The target is the sulfur relay protein TusB/DsrH from Pasteurellaceae.

Target sequence: MLYTFSESHYSQTELENYFSQITPNDAVVLWQSAVILAVKYPQLLSQYAQQIYLLEIDIQARGLTEIIQTTLPTIKQLTLSQFVALTEQYYPQLAL

Starting nanobody, numbered sequentially along its chain: EVQLLESGGGEVQPGGSLRLSCAASGFTPDYYIMSWYRQAPGKQREWVSTIQIDDKIQYAESVKGRFTISRDNAKNTLYLQMSSLRAEDTAVYYCAKLDIDDEGGSGSVEYYWGQGTLVTVKP

Backbone model:
């Protein structure tokens, strides 16, 4: 399954509840404003870093490149074409 | 306009301790994150520690167990307690504030930086 997040207004408990249900065959994409979650909850994201992807253009648009590189240096980032490719690998999709 | 002013830097022997302070002033939105960064001469700026919106705390691996971040909301001041200092801790230490305006699930961010305070650990 592919989980997509496009918004930033989540509590840590809400995200933990979603992320705890992720299986090894699932992927999570944070895009649009949801890239801000990597700044709000970097420790939580690091626990699930194997399955989490951030959309690179949305990081750049918000000026978050440096803080994400320093706090989450191993987190995966996608180009837009890589995001499209990911949507072909994982199904069904759930937008959160 | 947020203003950040670091203090408490100085010279110290290896194994010594220092406490850095960052006085914050100006308007703050509902969501903000405070961090310490450092920059050694001729090197890139390096993240040290962050205290998050909900007071959860993170440290760079190189300082974990030796440095403690804290804040005093009544004084609007961020602290970095440094102990077991080593030569590689020599740097200018910067306080940073990241303000998040998280309206209706959409958000924007703004960065503020202090001017820095020098920490020198003598060999």
């Amino acid at each position: 399954m592919l989980y997509t997040f496009s918004e930033s207004h989540y509590s840590q408990t809400e995200l933990e509840n979603y992320f705890s249900q992720i299986t090894p065959n699932d992927a999570v994409v944070l895009w649009q404003s949801a890239v801000i979650l990597a700044v709000k909850y970097p420790q939580l994201l690091s626990q699930y870093a194997q399955q989490i992807y951030l959309l690179e253009i949305d990081i750049q648009a918000r000026g978050l490149t440096e803080i994400i590189q320093t706090t989450l240096p191993t987190i995966k980032q996608l180009t837009l074409s890589q995001f499209v490719a990911l949507t072909e690998q994982y199904y069904p999709q759930l937008a959160l | 306009e947020v203003q950040l002013l670091e203090s408490g830097g100085g010279e110290v022997q290896p194994g010594g301790s220092l406490r850095l302070s960052c006085a914050a002033s100006g308007f703050t939105p509902d969501y903000y994150i405070m961090s310490w960064y450092r920059q050694a001469p001729g090197k890139q700026r390096e993240w040290v520690s962050t205290i998050q919106i909900d007071d959860k705390i993170q440290y760079a691996e190189s300082v974990k167990g030796r440095f403690t971040i804290s804040r005093d909301n009544a004084k609007n001041t961020l602290y970095l307690q440094m102990s077991s200092l080593r030569a590689e801790d020599t740097a200018v230490y910067y306080c940073a504030k990241l303000d998040i305006d998280d309206e209706g699930g959409s958000g924007s961010v703004e960065y503020y930086w202090g001017q820095g305070t020098l920490v020198t650990v003598k060999p």

All structures and binding effects described here are computed rather than measured.

## Mutant 1: Q52F and D54S

Together, the CDR2 swaps Q52F and D54S are predicted to weaken binding. Binder Gln52 originally rests against target Pro42, while binder Asp54 has no steady partner. The mutant cannot be placed reliably on the target, so the cause stays open.

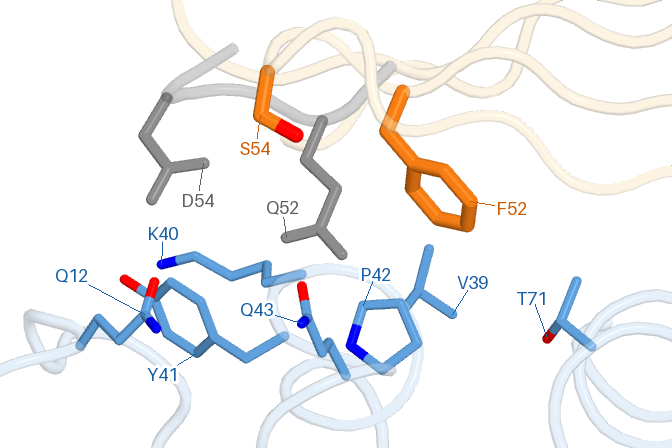
Q52F and D54S near target Tyr41 and Pro42, with old side chains gray, new ones orange and target residues blue. Here and below, any dashes link polar atoms that lie close in one sampled model; the description keeps to bonds found in a majority of the models.

## Mutant 2: G105A and Y111E

In CDR3, G105A with Y111E is predicted to be deleterious. Beforehand, binder Gly105 shares a backbone hydrogen bond with target Ser8, and binder Tyr111 grazes target Gly63 and Ile67. Alanine might restrict the loop's shape, but there is no dependable model to check.

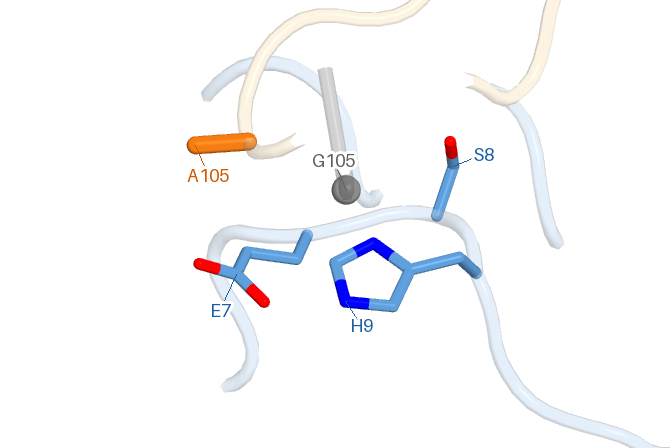
G105A beside target Glu7, Ser8 and His9.

## Mutant 3: Q52D

Q52D is predicted to strengthen binding, and this mutant becomes the working design. The shorter, acidic side chain leaves target Pro42 and only brushes Tyr41.

The nanobody also shifts. Its Ile33, Trp47 and Ile53 lose contacts, but framework Tyr37 now meets target Ile67 and hydrogen-bonds to Thr71, while framework Arg45 reaches target Thr70. The benefit probably comes from this repositioning.

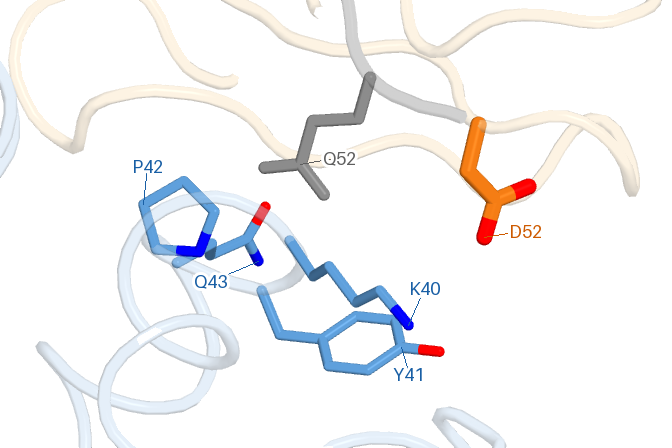
Q52D beside target Lys40, Tyr41 and Pro42.

## Mutant 4: Q58N and Y111W

Predicted binding is weaker with Q58N and Y111W. In the working design, CDR2 Gln58 lies against target Tyr41, Pro42 and Gln43, hydrogen-bonding to Gln12 and the backbone of Gln43 and Leu44. Binder Tyr111 leans on target Ile67. Asparagine keeps the amide with less reach, but the mutant's placement is uncertain and its role is not isolated.

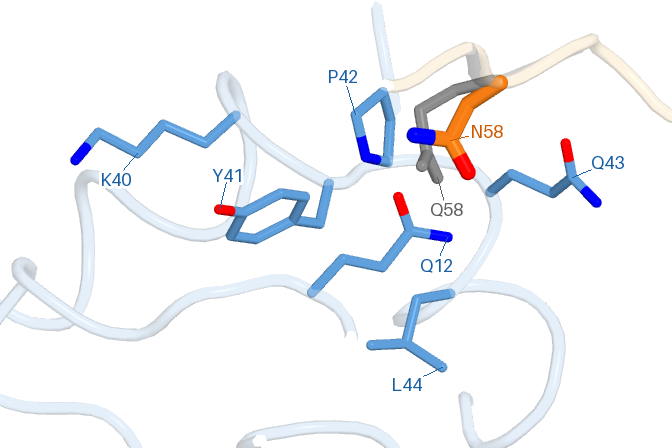
Q58N overlaid on the earlier pose, near target Gln12, Gln43 and Leu44.

## Mutant 5: Y111W

Alone, Y111W is predicted to destabilize the complex greatly. No reliable pose emerges, but the larger ring may not fit where tyrosine meets target Ile67. This swap could account for the previous result without any harm from Q58N.

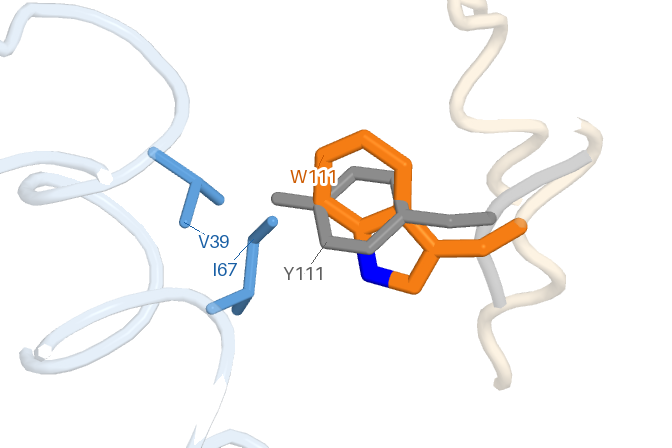
Y111W overlaid on the earlier pose, near target Val39 and Ile67.

## Mutant 6: Y59S and V109Y

Combining Y59S and V109Y is predicted to be strongly deleterious. Binder Tyr59 makes a backbone hydrogen bond to target Gln43, and CDR3 Val109 nestles against target Ile36 and Leu64. Tyrosine may crowd that hydrophobic patch, although the mutant's geometry is unresolved.

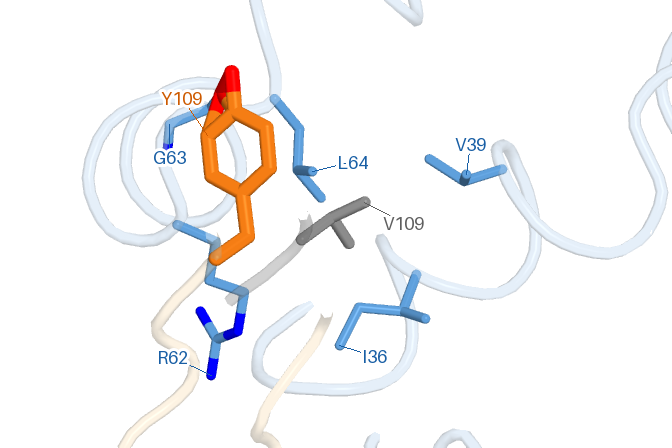
V109Y among target Ile36, Arg62 and Leu64.

## Mutant 7: Q58Y and G107Y

With Q58Y and G107Y, predicted binding is much weaker. Binder Gly107 only skims target Arg62, whereas binder Gln58 holds a hydrogen-bond network that a rigid ring is unlikely to reproduce. Without a trustworthy structure, either swap could be responsible.

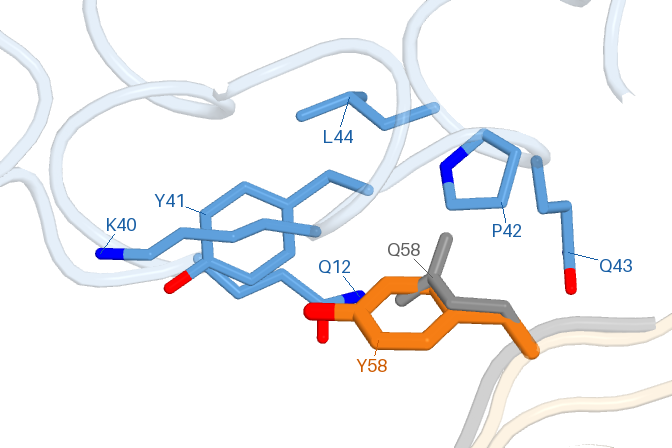
Q58Y overlaid on the earlier pose, near target Gln12, Tyr41 and Gln43.

## Mutant 8: I53S and K56D

The CDR2 pair I53S and K56D is predicted to strengthen binding greatly, and both join the working design. Where binder Lys56 scarcely reaches target Gln12, the new aspartate sits against target Tyr41 and hydrogen-bonds to it. A carboxylate is a good acceptor for a tyrosine hydroxyl, which plausibly helps. Binder position 53 has no steady contact before or after, though it may contribute indirectly.

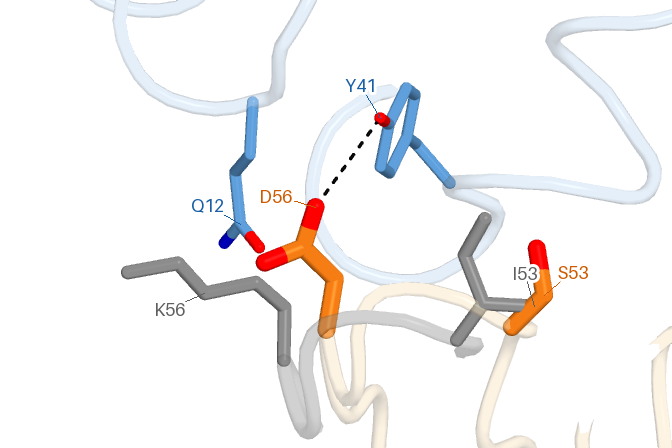
K56D and I53S with target Gln12 and Tyr41.

## Mutant 9: D56S and Q58K

D56S plus Q58K is predicted to destabilize the complex severely. Binder position 56 trades its hydrogen bond with target Tyr41 for one with Gln43. Binder Lys58 loses the glutamine's whole network and merely grazes target Thr71. The nanobody shifts, and new contacts, such as its Trp47 on target Thr70, apparently fail to compensate.

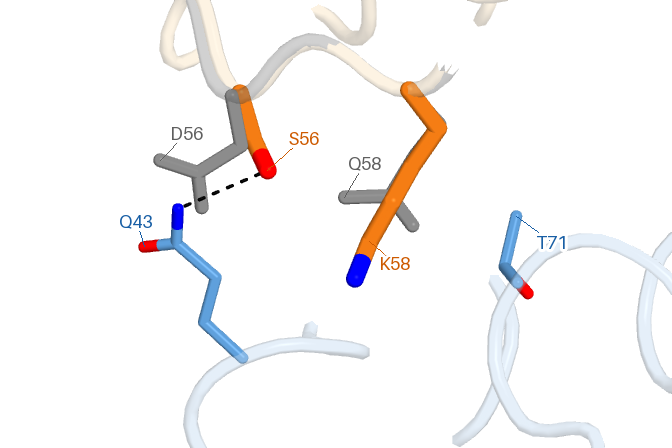
Q58K and D56S near target Gln43 and Thr71, with the old binder overlaid on the new pose.

## Mutant 10: D52M and Y59Q

Predicted binding is far weaker after D52M and Y59Q. Methionine reaches target Pro42, but binder position 59 loses its backbone hydrogen bond to target Gln43. Binder Ile33 and Leu98 also let go of target Lys40 and Val39, respectively. A new salt bridge from binder Asp102 to target Lys40 seems too little in return.

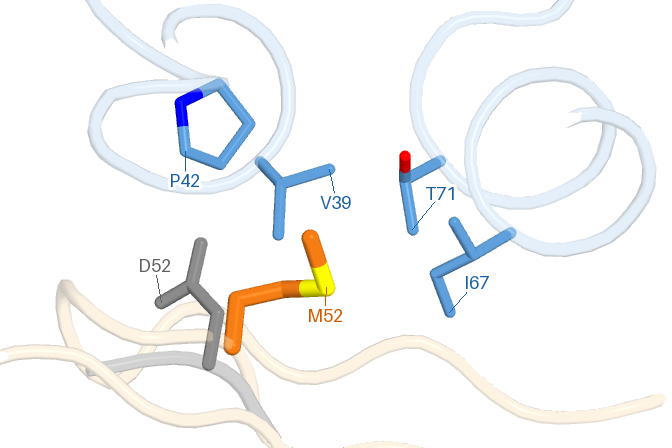
D52M near target Val39 and Pro42, with the old binder overlaid on the new pose.

## Mutant 11: T50L and D102N

The swaps T50L and D102N are predicted to weaken binding sharply. Binder Thr50 lightly touches target Val39, and CDR3 Asp102 hydrogen-bonds to target Ser33. Added bulk or lost charge could matter, but the mutant's model is too uncertain to say which.

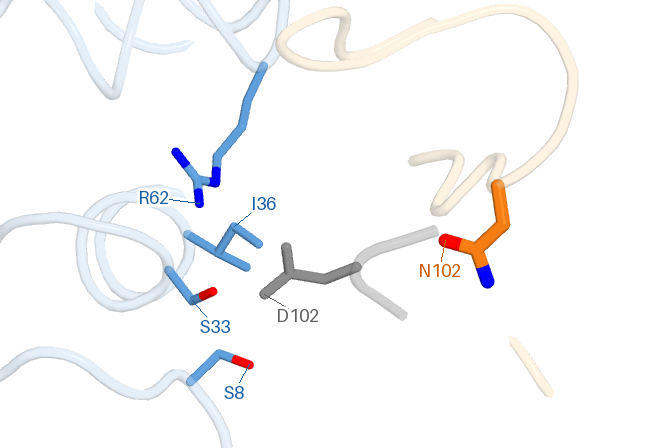
D102N overlaid on the earlier pose, near target Ser33 and Arg62.

## Mutant 12: Q58Y and V109R

Pairing Q58Y with V109R is predicted to be highly deleterious. It removes the binder's hydrogen-bonding amide and puts a long, charged side chain where valine meets target Leu64. Both changes look chemically unsuitable, though no credible pose confirms this.

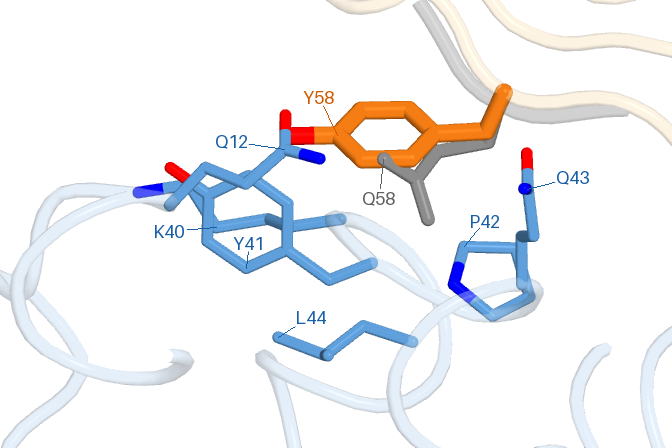
Q58Y overlaid on the earlier pose, beside target Gln12, Pro42 and Leu44.

## Mutant 13: D102W

By itself, D102W is predicted to weaken binding greatly. The aspartate that hydrogen-bonds to target Ser33 gives way to a bulky ring, and the nanobody has no well-defined placement. This suggests that the site prefers a small polar side chain.

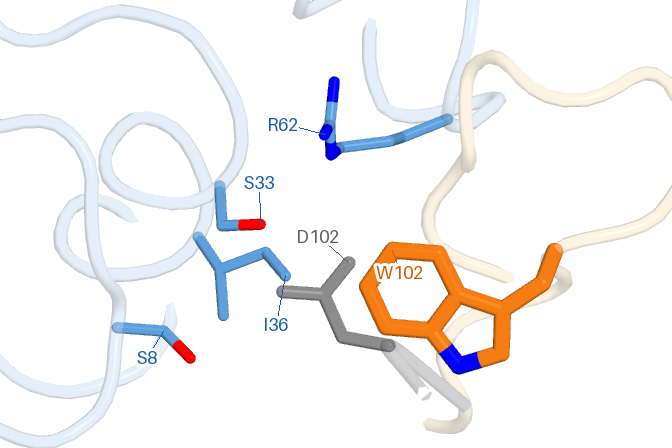
D102W overlaid on the earlier pose, near target Ser8, Ser33 and Ile36.

## Mutant 14: D56S and Y111G

D56S with Y111G is predicted to stabilize the complex, and both are carried forward. Serine gives up the hydrogen bond to target Tyr41, while glycine loses both the packing against target Ile67 and a bond to the backbone of Gly63. Binder Asp52 gains contact with target Lys40, but the contacts are mostly losses and do not readily explain the result. Since D56S is tolerated here, Q58K becomes the likelier cause in mutant 9.

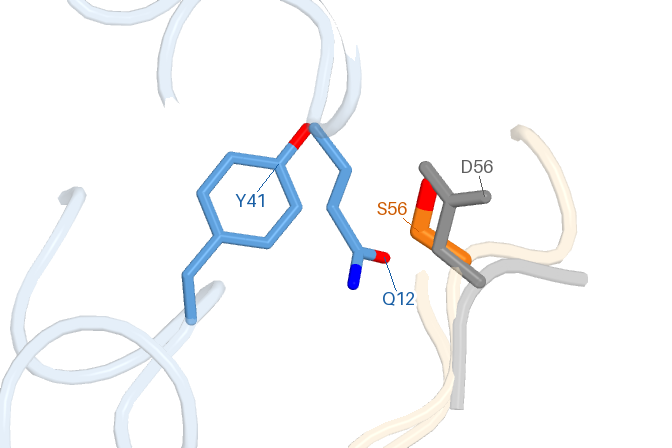
D56S beside target Gln12 and Tyr41.

## Mutant 15: D52F and Q58Y

Introducing D52F and Q58Y is predicted to be deleterious. In a shifted pose, phenylalanine leaves target Lys40 for Val39, Pro42 and Thr71, and tyrosine also settles on Thr71. The hydrogen bonds of binder Gln58 disappear, as does the one from binder Tyr37 to target Thr71. Aromatic packing appears a poor substitute for them.

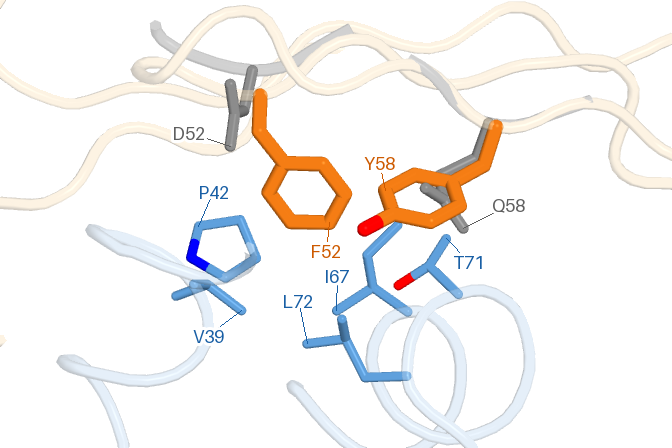
Q58Y and D52F near target Val39, Pro42 and Thr71, with the old binder overlaid on the new pose.

## Mutant 16: S53P

S53P is predicted to destabilize the complex markedly. Neither residue touches the target steadily, yet binder Asp52 and Leu98 lose their hold on target Lys40 and Leu64, even as binder Asp102 gains contacts. Proline restricts the backbone, so it may act by reshaping CDR2.

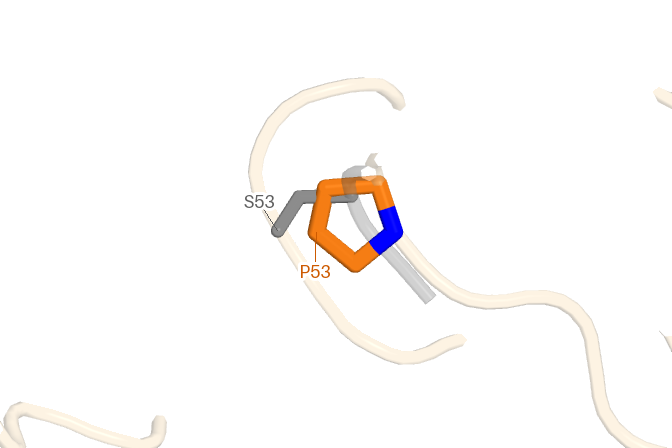
S53P, with no target residue close enough to be drawn.

## Mutant 17: T50S and S56R

With T50S and S56R, predicted binding is much weaker. Binder position 50 loses its light contacts with target Val39, Lys40 and Pro42, and arginine only brushes target Tyr41. Despite gains elsewhere, binder Asp52 and Leu98 again lose contacts. A long, positive side chain may be unsuitable at position 56, consistent with mutant 8, but neither mutant isolates it.

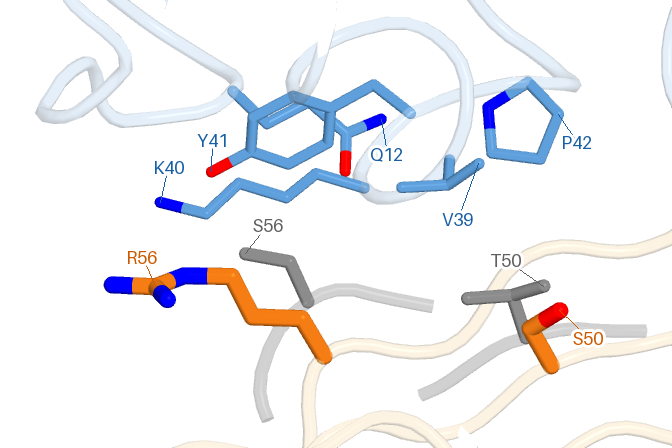
S56R and T50S near target Val39, Lys40 and Tyr41.

## What the target wants

The best design is mutant 14, with far stronger predicted binding than the start. It carries Q52D, I53S, K56S (by way of aspartate) and Y111G.

Final sequence: EVQLLESGGGEVQPGGSLRLSCAASGFTPDYYIMSWYRQAPGKQREWVSTIDSDDSIQYAESVKGRFTISRDNAKNTLYLQMSSLRAEDTAVYYCAKLDIDDEGGSGSVEGYWGQGTLVTVKP

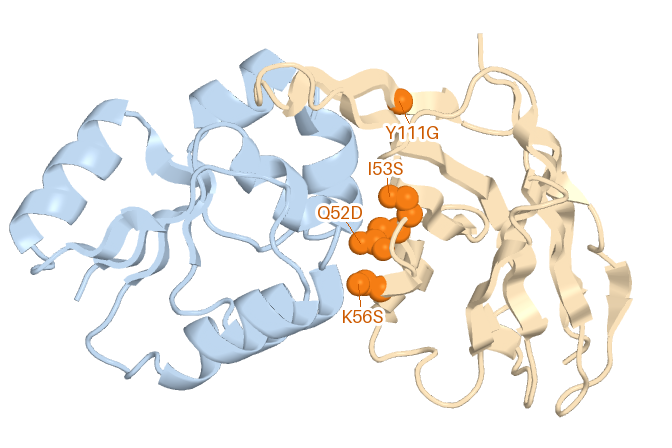
The final complex, with the target pale blue, the binder pale orange and side chains that differ from the start as orange spheres.

The predictions favor keeping binder Gln58, whose amide bonds to target Gln12 and the backbone of Gln43 and Leu44, supported by the backbone of binder Tyr59. Every mutant replacing Gln58 fares worse, though each carries a second swap.

They also favor aliphatic side chains at binder Ile33, Leu98, Ile100 and Val109, covering target Ile36, Val39 and Leu64. Framework Tyr37, Arg45 and Trp47 engage the region around target Thr70 and Thr71, while the backbone of binder Ser106 bonds to target Ser33 and Arg62.

Around this core, the favored binder residues are small: aspartate at 52 and 102, serine at 53 and 56, and glycine at 111. The clearest things to avoid are tryptophan at 102 or 111 and proline at 53. Paired swaps also caution against large hydrophobic residues at 52, positive charge at 56 and extra bulk at 109.